Reshaping a nanobody against a bacterial isomerase

A glutamine reaches out from a helix of (4S)-4-hydroxy-5-phosphonooxypentane-2,3-dione isomerase, offering an amide that can both give and accept hydrogen bonds. Nearby on this target lie acidic side chains, nonpolar patches and a strand.

Target sequence: MRTGTMRTLHAEFTAKPGCAEEIAERLAEYGRSVRAEPGNVIFAPNRREDDPDRFFVFEAYADEEAFQTHLAAPYGGPFNEALGPLIREPASVLTLLTPVE

Starting nanobody: EVQLVESGGGLVQAGGSLRLSCAASGFTSNINVYYWYRQAPGKEREWVAAITRSGKTIYADSVKGRFTISRDNSKNTVYLQMNSLKPEDTAVYYCNVLLFDENVRLYWYWGQGTQVTVSS

A model of the two together, with the target as the first chain:
Amino acid sequence: MRTGTMRTLHAEFTAKPGCAEEIAERLAEYGRSVRAEPGNVIFAPNRREDDPDRFFVFEAYADEEAFQTHLAAPYGGPFNEALGPLIREPASVLTLLTPVE
Amino acid sequence: EVQLVESGGGLVQAGGSLRLSCAASGFTSNINVYYWYRQAPGKEREWVAAITRSGKTIYADSVKGRFTISRDNSKNTVYLQMNSLKPEDTAVYYCNVLLFDENVRLYWYWGQGTQVTVSS
């Protein structure tokens, strides 16, 4: 049983006009790699129903070391570089969270 | 303002060594992860190595045993020691950093790159 606190976060970004489907496709491929990490608990990409160009990704990692390992993974940088031209923000916006429980 | 200053690139003969540096400035928190990437002419940018805040190192298979990533937190600097260089290591090498701002958000920053050329 783990006694440490899970590392949770949201990633958010908004597709440029006409880019949402490419983003979804790339995000699905990226997500397969992330969910294969031993330390990943959840990688859940979603699109807002009221604005399908707006993406929300909930992520959870077993602990801070698992999150650091995820950040160091080789597929993260290429994904974010490919994402940059497709989104309205300068880059994916990561917001760290504290689990309530 | 966050700035990344890369240095140490150049021309070297096959079998030689180079040490790259990337100094990060303009922030107030510890950097979470440093990365090195490279891009050869006509190829996609590829990940080379990463070092976590705790000092864990991870390498691409193509460079394991030849390259060593390290960091000096007191100088906010990451290094890439490149030994036994091969012509296929020729590329522009980019420093990439993930760091923390005061609003509990993580940001990705890229350096401008430094050219490494390995001649046979």

The structures described here are computed, as is the direction of every change in binding, and no measurement confirms them. Numbering runs sequentially along each chain, with no antibody scheme. Target residues are marked as such, and all others belong to the binder.

The glutamine is target Gln68. At the start, the nanobody's first two binding loops, CDR1 and CDR2, cover its helix, while CDR3 pairs backbone to backbone with target Leu94 and Leu96. Each mutant is built on and compared with the current lead, the best design so far.

In CDR2, Arg53 forms a salt bridge with target Glu64 and a backbone hydrogen bond to target Gln68. In CDR3, Phe100 rests on target Leu96. What happens with phenylalanine in place of Arg53 and alanine in place of Phe100?

Prediction: The pair is expected to be harmless, and the starting design stays. Phe53 lies against target Gln68, while Ala100 has no steady partner. Thr52 and Ser54 gain hydrogen bonds to that glutamine, which may offset the lost salt bridge.

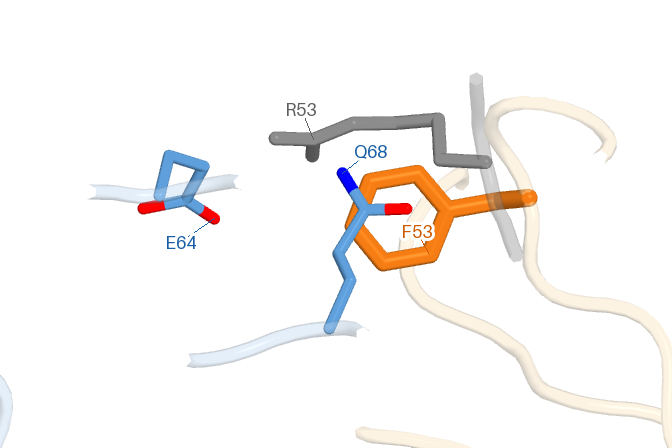
Phenylalanine (orange) in place of Arg53 (gray), with target Glu64 and Gln68 (blue). The close-ups each come from a single predicted structure, whose polar contacts are dashed; the discussion ignores those that don't recur across predictions.

Tyr35 in CDR1 hydrogen-bonds to the backbone of target Leu71. In CDR3, Arg105 touches target Val93, and Leu106 touches target Phe67 and Leu94. What about asparagine in place of Tyr35, histidine in place of Arg105 and phenylalanine in place of Leu106?

Prediction: The modelled interaction gets weaker, and the mutant cannot be placed reliably on the target. Asparagine may be too short to reach the tyrosine's partner, though any of the swaps could be responsible.

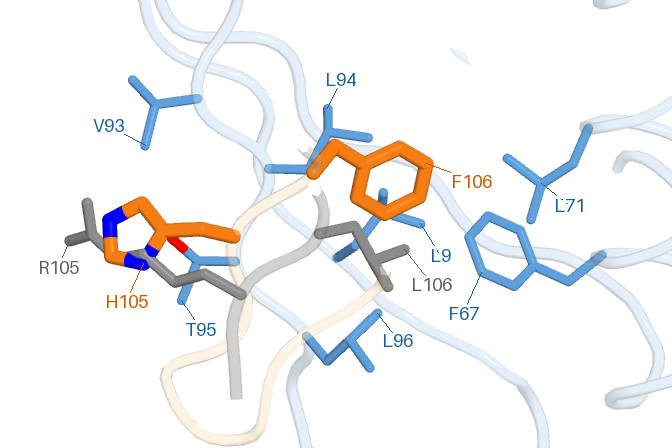
Phenylalanine in place of Leu106 and histidine in place of Arg105, overlaid on the earlier pose near target Phe67, Val93 and Leu94.

Val104 pairs its backbone with target Leu96. How does arginine in place of Val104 fare alongside arginine in place of Tyr35, whose ring lies on target Leu71 and Ala72?

Prediction: These swaps are predicted to impair binding, and no dependable pose emerges. A charged group plausibly sits poorly on the nonpolar patch that the tyrosine covers.

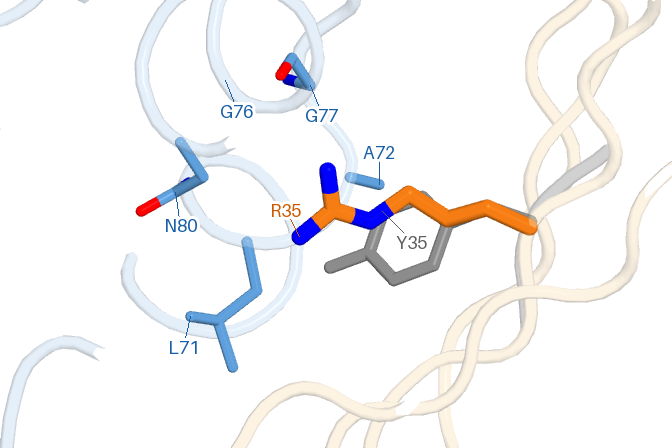
Arginine in place of Tyr35, near target Leu71, Ala72 and Asn80.

In CDR2, Ala50 sits against target Ala72, and Ser54 hydrogen-bonds to target Glu65. What follows from valine in place of Ala50 and lysine in place of Ser54?

Prediction: The mutant is predicted to bind more weakly, with its position uncertain. Two alanines can pack very closely, so a branched valine may crowd the helix.

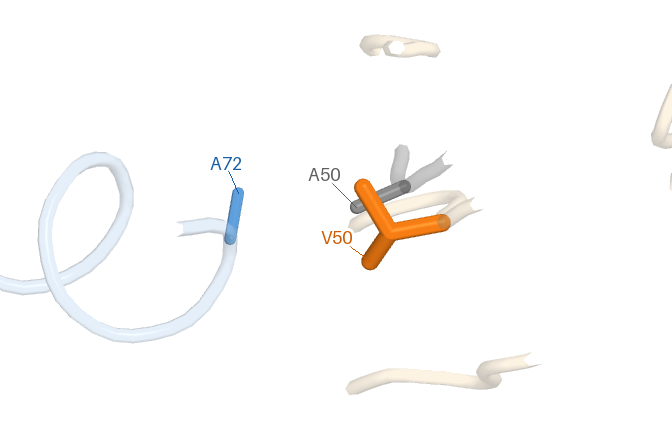
Valine in place of Ala50, beside target Ala72.

Ile58 grazes target Thr69 and Ala72, while Val104 and Leu106 make the backbone bonds to target Leu96 and Leu94. What comes of leucine in place of Ile58, glycine in place of Val104 and methionine in place of Leu106?

Prediction: The modelled interaction gets stronger, and this becomes the current lead. Leu58 keeps the same light touch, but the strand pairing shifts by two residues. Gly104 now bonds to target Leu94, and Met106 bonds to target Ser92 while packing against that leucine. Glycine's backbone freedom and methionine's pliable side chain may together allow this new alignment.

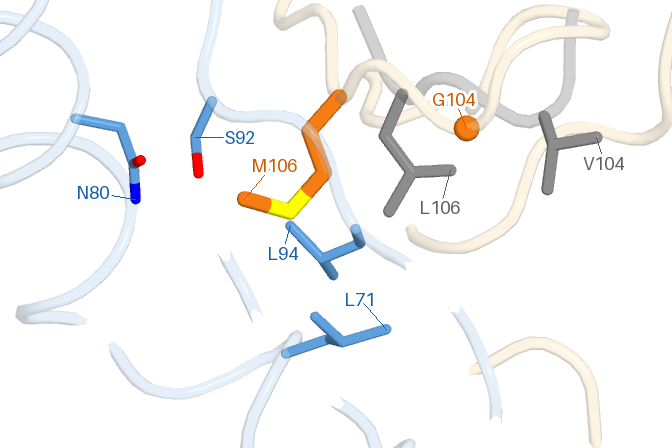
Methionine in place of Leu106 and glycine in place of Val104, with the old binder overlaid on the new pose near target Ser92 and Leu94.

Lys56 touches target Glu65 and hydrogen-bonds to target Thr69, Ala50 meets target Ala72, and Met106 lies along the strand. What about valine in place of Ala50, threonine in place of Lys56 and phenylalanine in place of Met106?

Prediction: The combination is predicted to be very harmful, leaving no trustworthy pose. Val50 and Phe106 have each appeared in an earlier setback, which hints at limited room without isolating either.

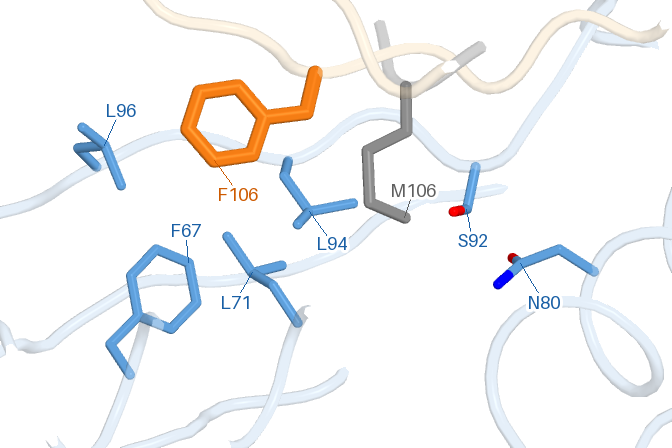
Phenylalanine in place of Met106, near target Leu71, Ser92 and Leu94.

Asn32 in CDR1 brushes target Gln68 and Leu71, Tyr35 bonds to that leucine's backbone, and Ala50 faces target Ala72. How does the lead take threonine in place of Asn32, phenylalanine in place of Tyr35 and phenylalanine in place of Ala50?

Prediction: Computed binding gets far weaker, and the arrangement is unresolved. Position 35 loses its hydrogen-bonding hydroxyl and position 50 gains a bulky ring, either of which could unseat the binder.

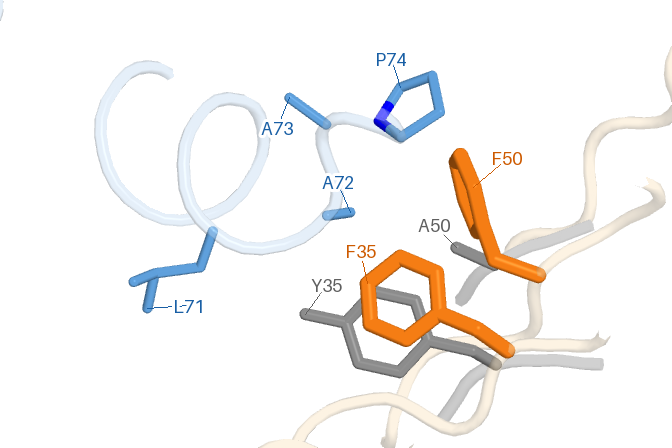
Phenylalanine in place of both Tyr35 and Ala50, along target Leu71 to Pro74.

Arg105 now bonds to the backbone of target Ala91 and touches target Val93. Trp108 covers target Gly77 and Asn80, and Lys56 still bonds to target Thr69. What happens with valine in place of Lys56, tyrosine in place of Arg105 and tyrosine in place of Trp108?

Prediction: This mutant is predicted to bind more tightly, and all three swaps carry forward. Tyr105 spreads over target Pro90, Ala91 and Val93, and Tyr108 keeps the tryptophan's partners. Val56 rests on target Thr69, and Leu58 settles onto target Ala72. Better nonpolar packing is a likely reason, since aromatic rings sit well against proline.

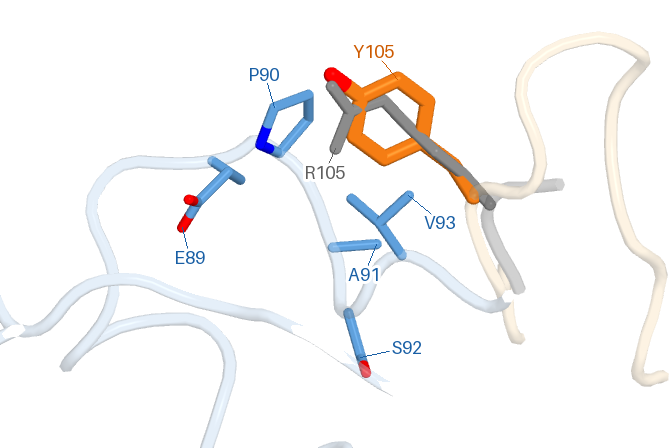
Tyrosine in place of Arg105, by target Pro90, Ala91 and Val93.

Gly104 pairs with the backbone of target Leu94, and Tyr108 lies over target Gly77 and Asn80. What about asparagine in place of Gly104 and aspartate in place of Tyr108?

Prediction: The modelled interaction gets much weaker. Asn104 keeps the backbone bond, but Asp108 only skims target Asn80. Losing the ring's coverage probably matters, and a salt bridge gained between Arg45 and target Glu81 does not compensate.

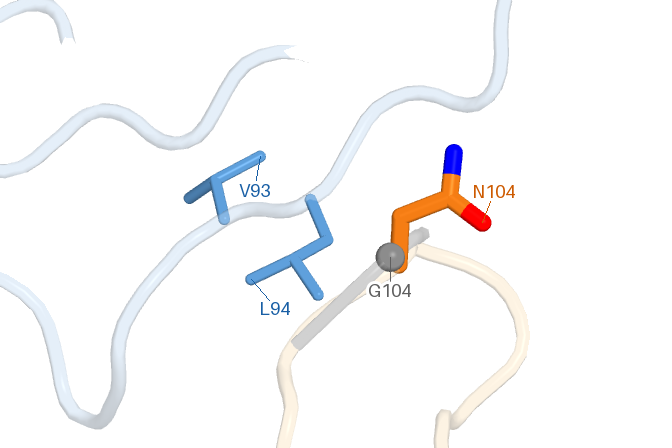
Asparagine in place of Gly104, beside target Val93 and Leu94.

Val33 in CDR1 leans on target Leu71 and Ala72, while Leu99 in CDR3 has no steady contact. What results from alanine in place of Val33 and asparagine in place of Leu99?

Prediction: The pair is predicted to be helpful and joins the current lead. Neither new residue holds onto the target, but Thr52 and Ser54 gain hydrogen bonds to target Gln68, and Thr52 also meets target Ala72. A smaller residue at 33 may let CDR2 settle closer. The contacts reveal no role for Asn99.

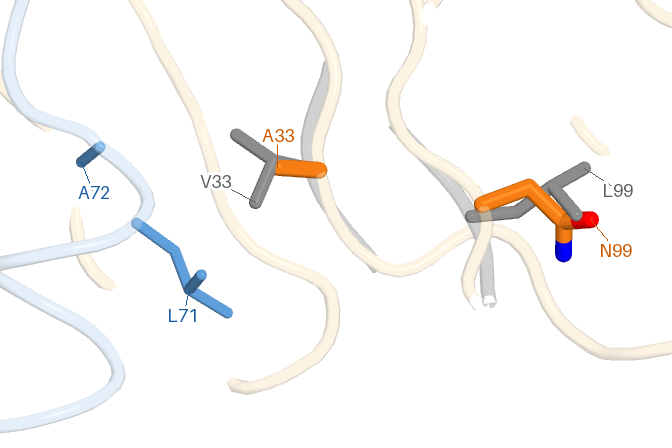
Alanine in place of Val33 and asparagine in place of Leu99, with target Leu71 and Ala72.

With Ser54 bonded to target Gln68 and Leu58 resting on target Ala72, what is the effect of arginine in place of Ser54 and lysine in place of Leu58?

Prediction: Modelled binding is about the same, so the lead stands. Arg54 trades the hydrogen bond for packing against target Glu64 and Gln68. Lys58 still touches target Ala72, perhaps because its hydrocarbon stem can stand in for leucine.

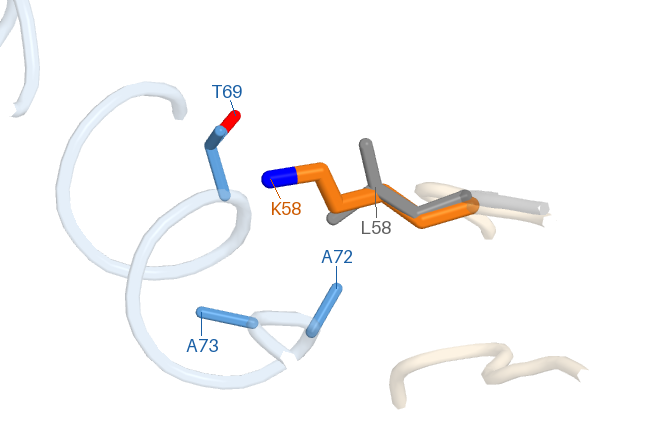
Lysine in place of Leu58, near target Thr69, Ala72 and Ala73.

Phe100 now nestles against target Phe67, Leu71 and Leu94, and Ser54 retains its bond to target Gln68. What about lysine in place of Ser54 and isoleucine in place of Phe100?

Prediction: These swaps are predicted to improve binding, and both are kept. Lys54 packs along target Gln68 and forms a salt bridge with target Glu64, while Ile100 just grazes target Leu94. The charge pair is the likelier source of the gain. Lysine's success here also points suspicion at Val50 in their earlier joint setback.

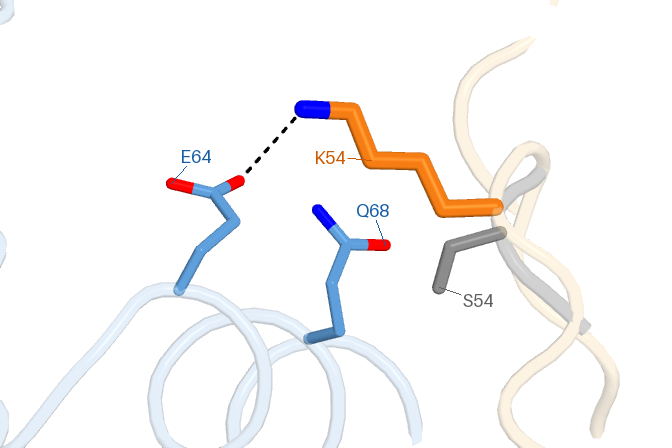
Lysine in place of Ser54, with target Glu64 and Gln68.

Thr52 bonds to target Gln68 and touches target Ala72, whereas Ile100 hardly reaches target Leu94. How does a mutant fare with tyrosine in place of Thr52 and tyrosine in place of Ile100?

Prediction: It is predicted to bind far more weakly, with no reliable placement. Position 100 has already housed a ring, so crowding at the snug position 52 seems the more probable cause.

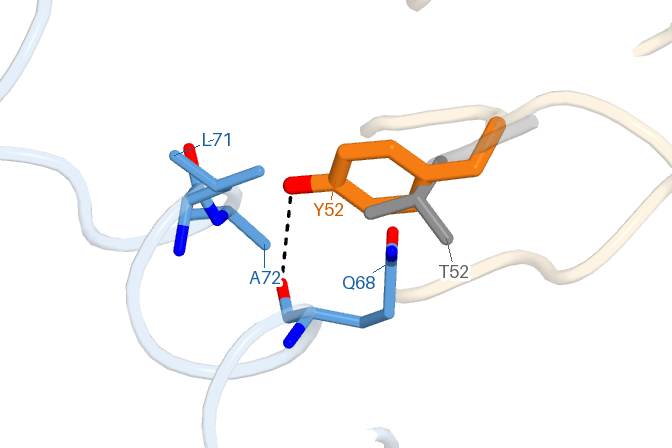
Tyrosine in place of Thr52, near target Gln68, Leu71 and Ala72.

Arg53 now only brushes target Gln68, Leu58 rests on target Thr69 and Ala72, and Tyr108 covers target Gly77 and Asn80. What follows from lysine in place of Arg53, isoleucine in place of Leu58 and arginine in place of Tyr108?

Prediction: The set is predicted to impair binding severely. Lys53 and Arg108 keep their predecessors' partners, but both Ile58 and Val56 lose their packing on target Thr69. Arginine may also be a poor substitute for an aromatic face, though these modest contact changes do not explain so large a drop.

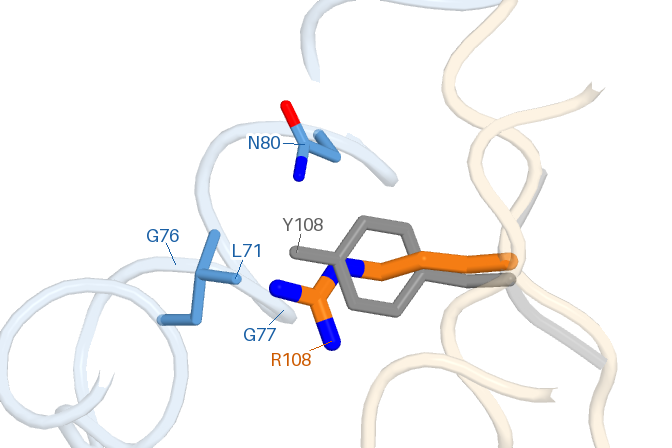
Arginine in place of Tyr108, near target Gly76, Gly77 and Asn80.

Tyr35 bonds to the backbone of target Leu71, and Lys54 pairs with target Glu64. What about tryptophan in place of Tyr35 and threonine in place of Lys54?

Prediction: The modelled interaction gets weaker. Trp35 bonds to the backbone of target Ala72 instead, Thr54 has no salt bridge, and Thr52 loses its bond to target Gln68. The missing charge and a nudge from the larger ring could both contribute.

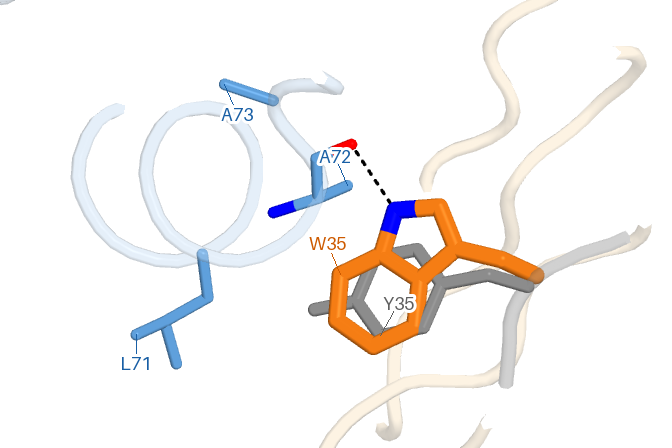
Tryptophan in place of Tyr35, beside target Leu71, Ala72 and Ala73.

Thr52 and Leu58 both touch target Ala72, and Tyr105 covers target Pro90, Ala91 and Val93. What comes of lysine in place of Thr52, tryptophan in place of Leu58 and glycine in place of Tyr105?

Prediction: Together they are predicted to be very harmful, and no clear pose remains. Adding bulk at the helix while removing a ring near the strand may disturb both halves of the interface.

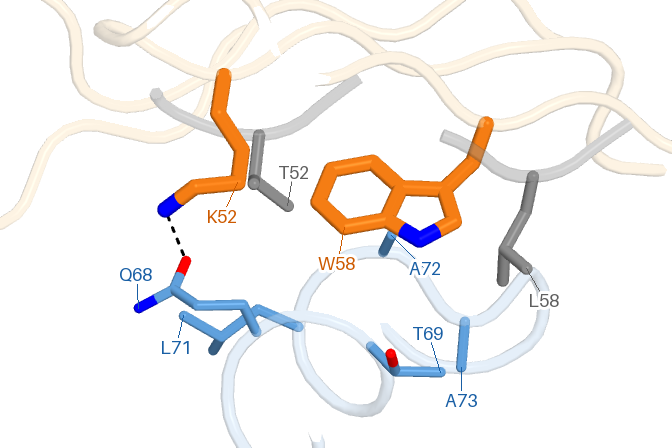
Tryptophan in place of Leu58 and lysine in place of Thr52, near target Gln68, Thr69 and Ala72.

Gly104 pairs with target Leu94, next to Tyr105 on the patch around target Pro90. What happens with leucine in place of Gly104 and methionine in place of Tyr105?

Prediction: The mutant is predicted to bind more weakly. Leu104 keeps the backbone bond and adds packing, and Met105 touches the same three residues, so the contacts offer no explanation. Glycine's flexibility or tyrosine's flat face may be missed.

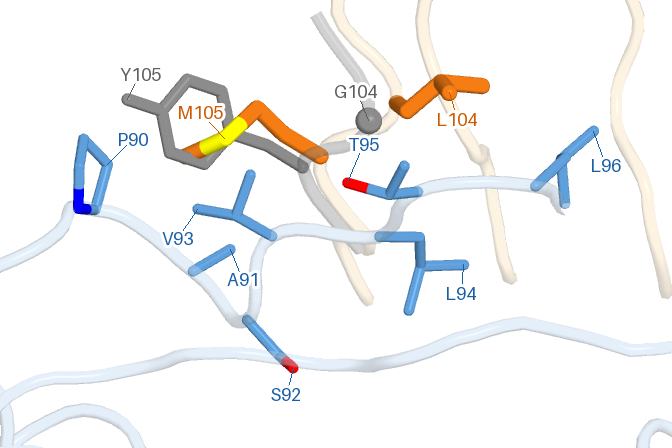
Methionine in place of Tyr105 and leucine in place of Gly104, along target Pro90 to Leu96.

Asn30 in CDR1 has no steady partner, and Arg53 lightly touches target Gln68. What about proline in place of Asn30 and serine in place of Arg53?

Prediction: The swaps are predicted to be harmless, and the lead is unchanged. Pro30 makes no lasting contact and Ser53 still grazes the glutamine, suggesting that neither position bears much load.

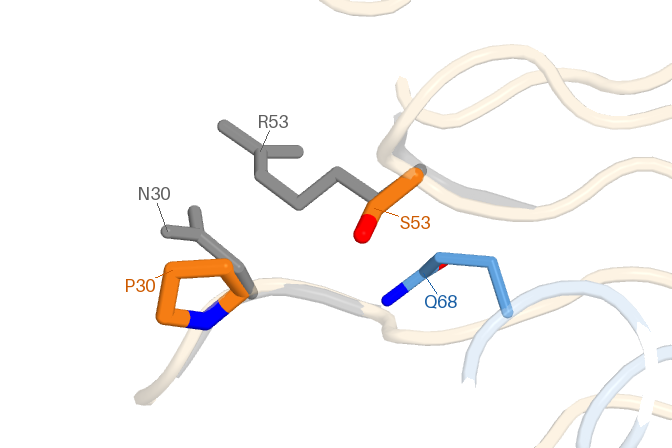
Serine in place of Arg53 and proline in place of Asn30, with target Gln68.

The best design overall carries Ala33, Lys54, Val56, Leu58, Asn99, Ile100, Gly104, Tyr105, Met106 and Tyr108, and is predicted to bind far more tightly than the start.

Final sequence: EVQLVESGGGLVQAGGSLRLSCAASGFTSNINAYYWYRQAPGKEREWVAAITRKGVTLYADSVKGRFTISRDNSKNTVYLQMNSLKPEDTAVYYCNVLNIDENGYMYYYWGQGTQVTVSS

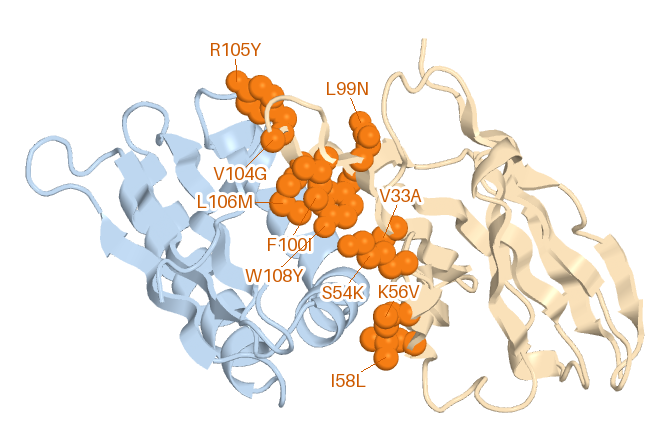
The final complex, with the target pale blue, the binder pale orange and the changed side chains as orange spheres.

Along the target's helix, the predictions favor a close fit with well-placed polar groups. Tyr35 bonds to the backbone of target Leu71, small Ala50 and Thr52 sit against target Ala72, Thr52 also bonds to target Gln68, and Lys54 pairs with target Glu64. Val56 and Leu58 add medium-sized nonpolar cover for target Thr69.

Along the strand, they favor flexible Gly104 and Met106 pairing with the backbones of target Leu94 and Ser92. Aromatic rings suit position 105, over target Pro90, and position 108, over target Gly77 and Asn80. The unaltered Trp47, Tyr107 and Trp110 complete the modelled interface.

The predictions disfavor extra bulk at 50 or 52, phenylalanine at 106, a charge at 108, and replacing Tyr35 or Gly104. Because every mutant combines swaps, these preferences are inferred from patterns across mutants and remain uncertain for any single residue.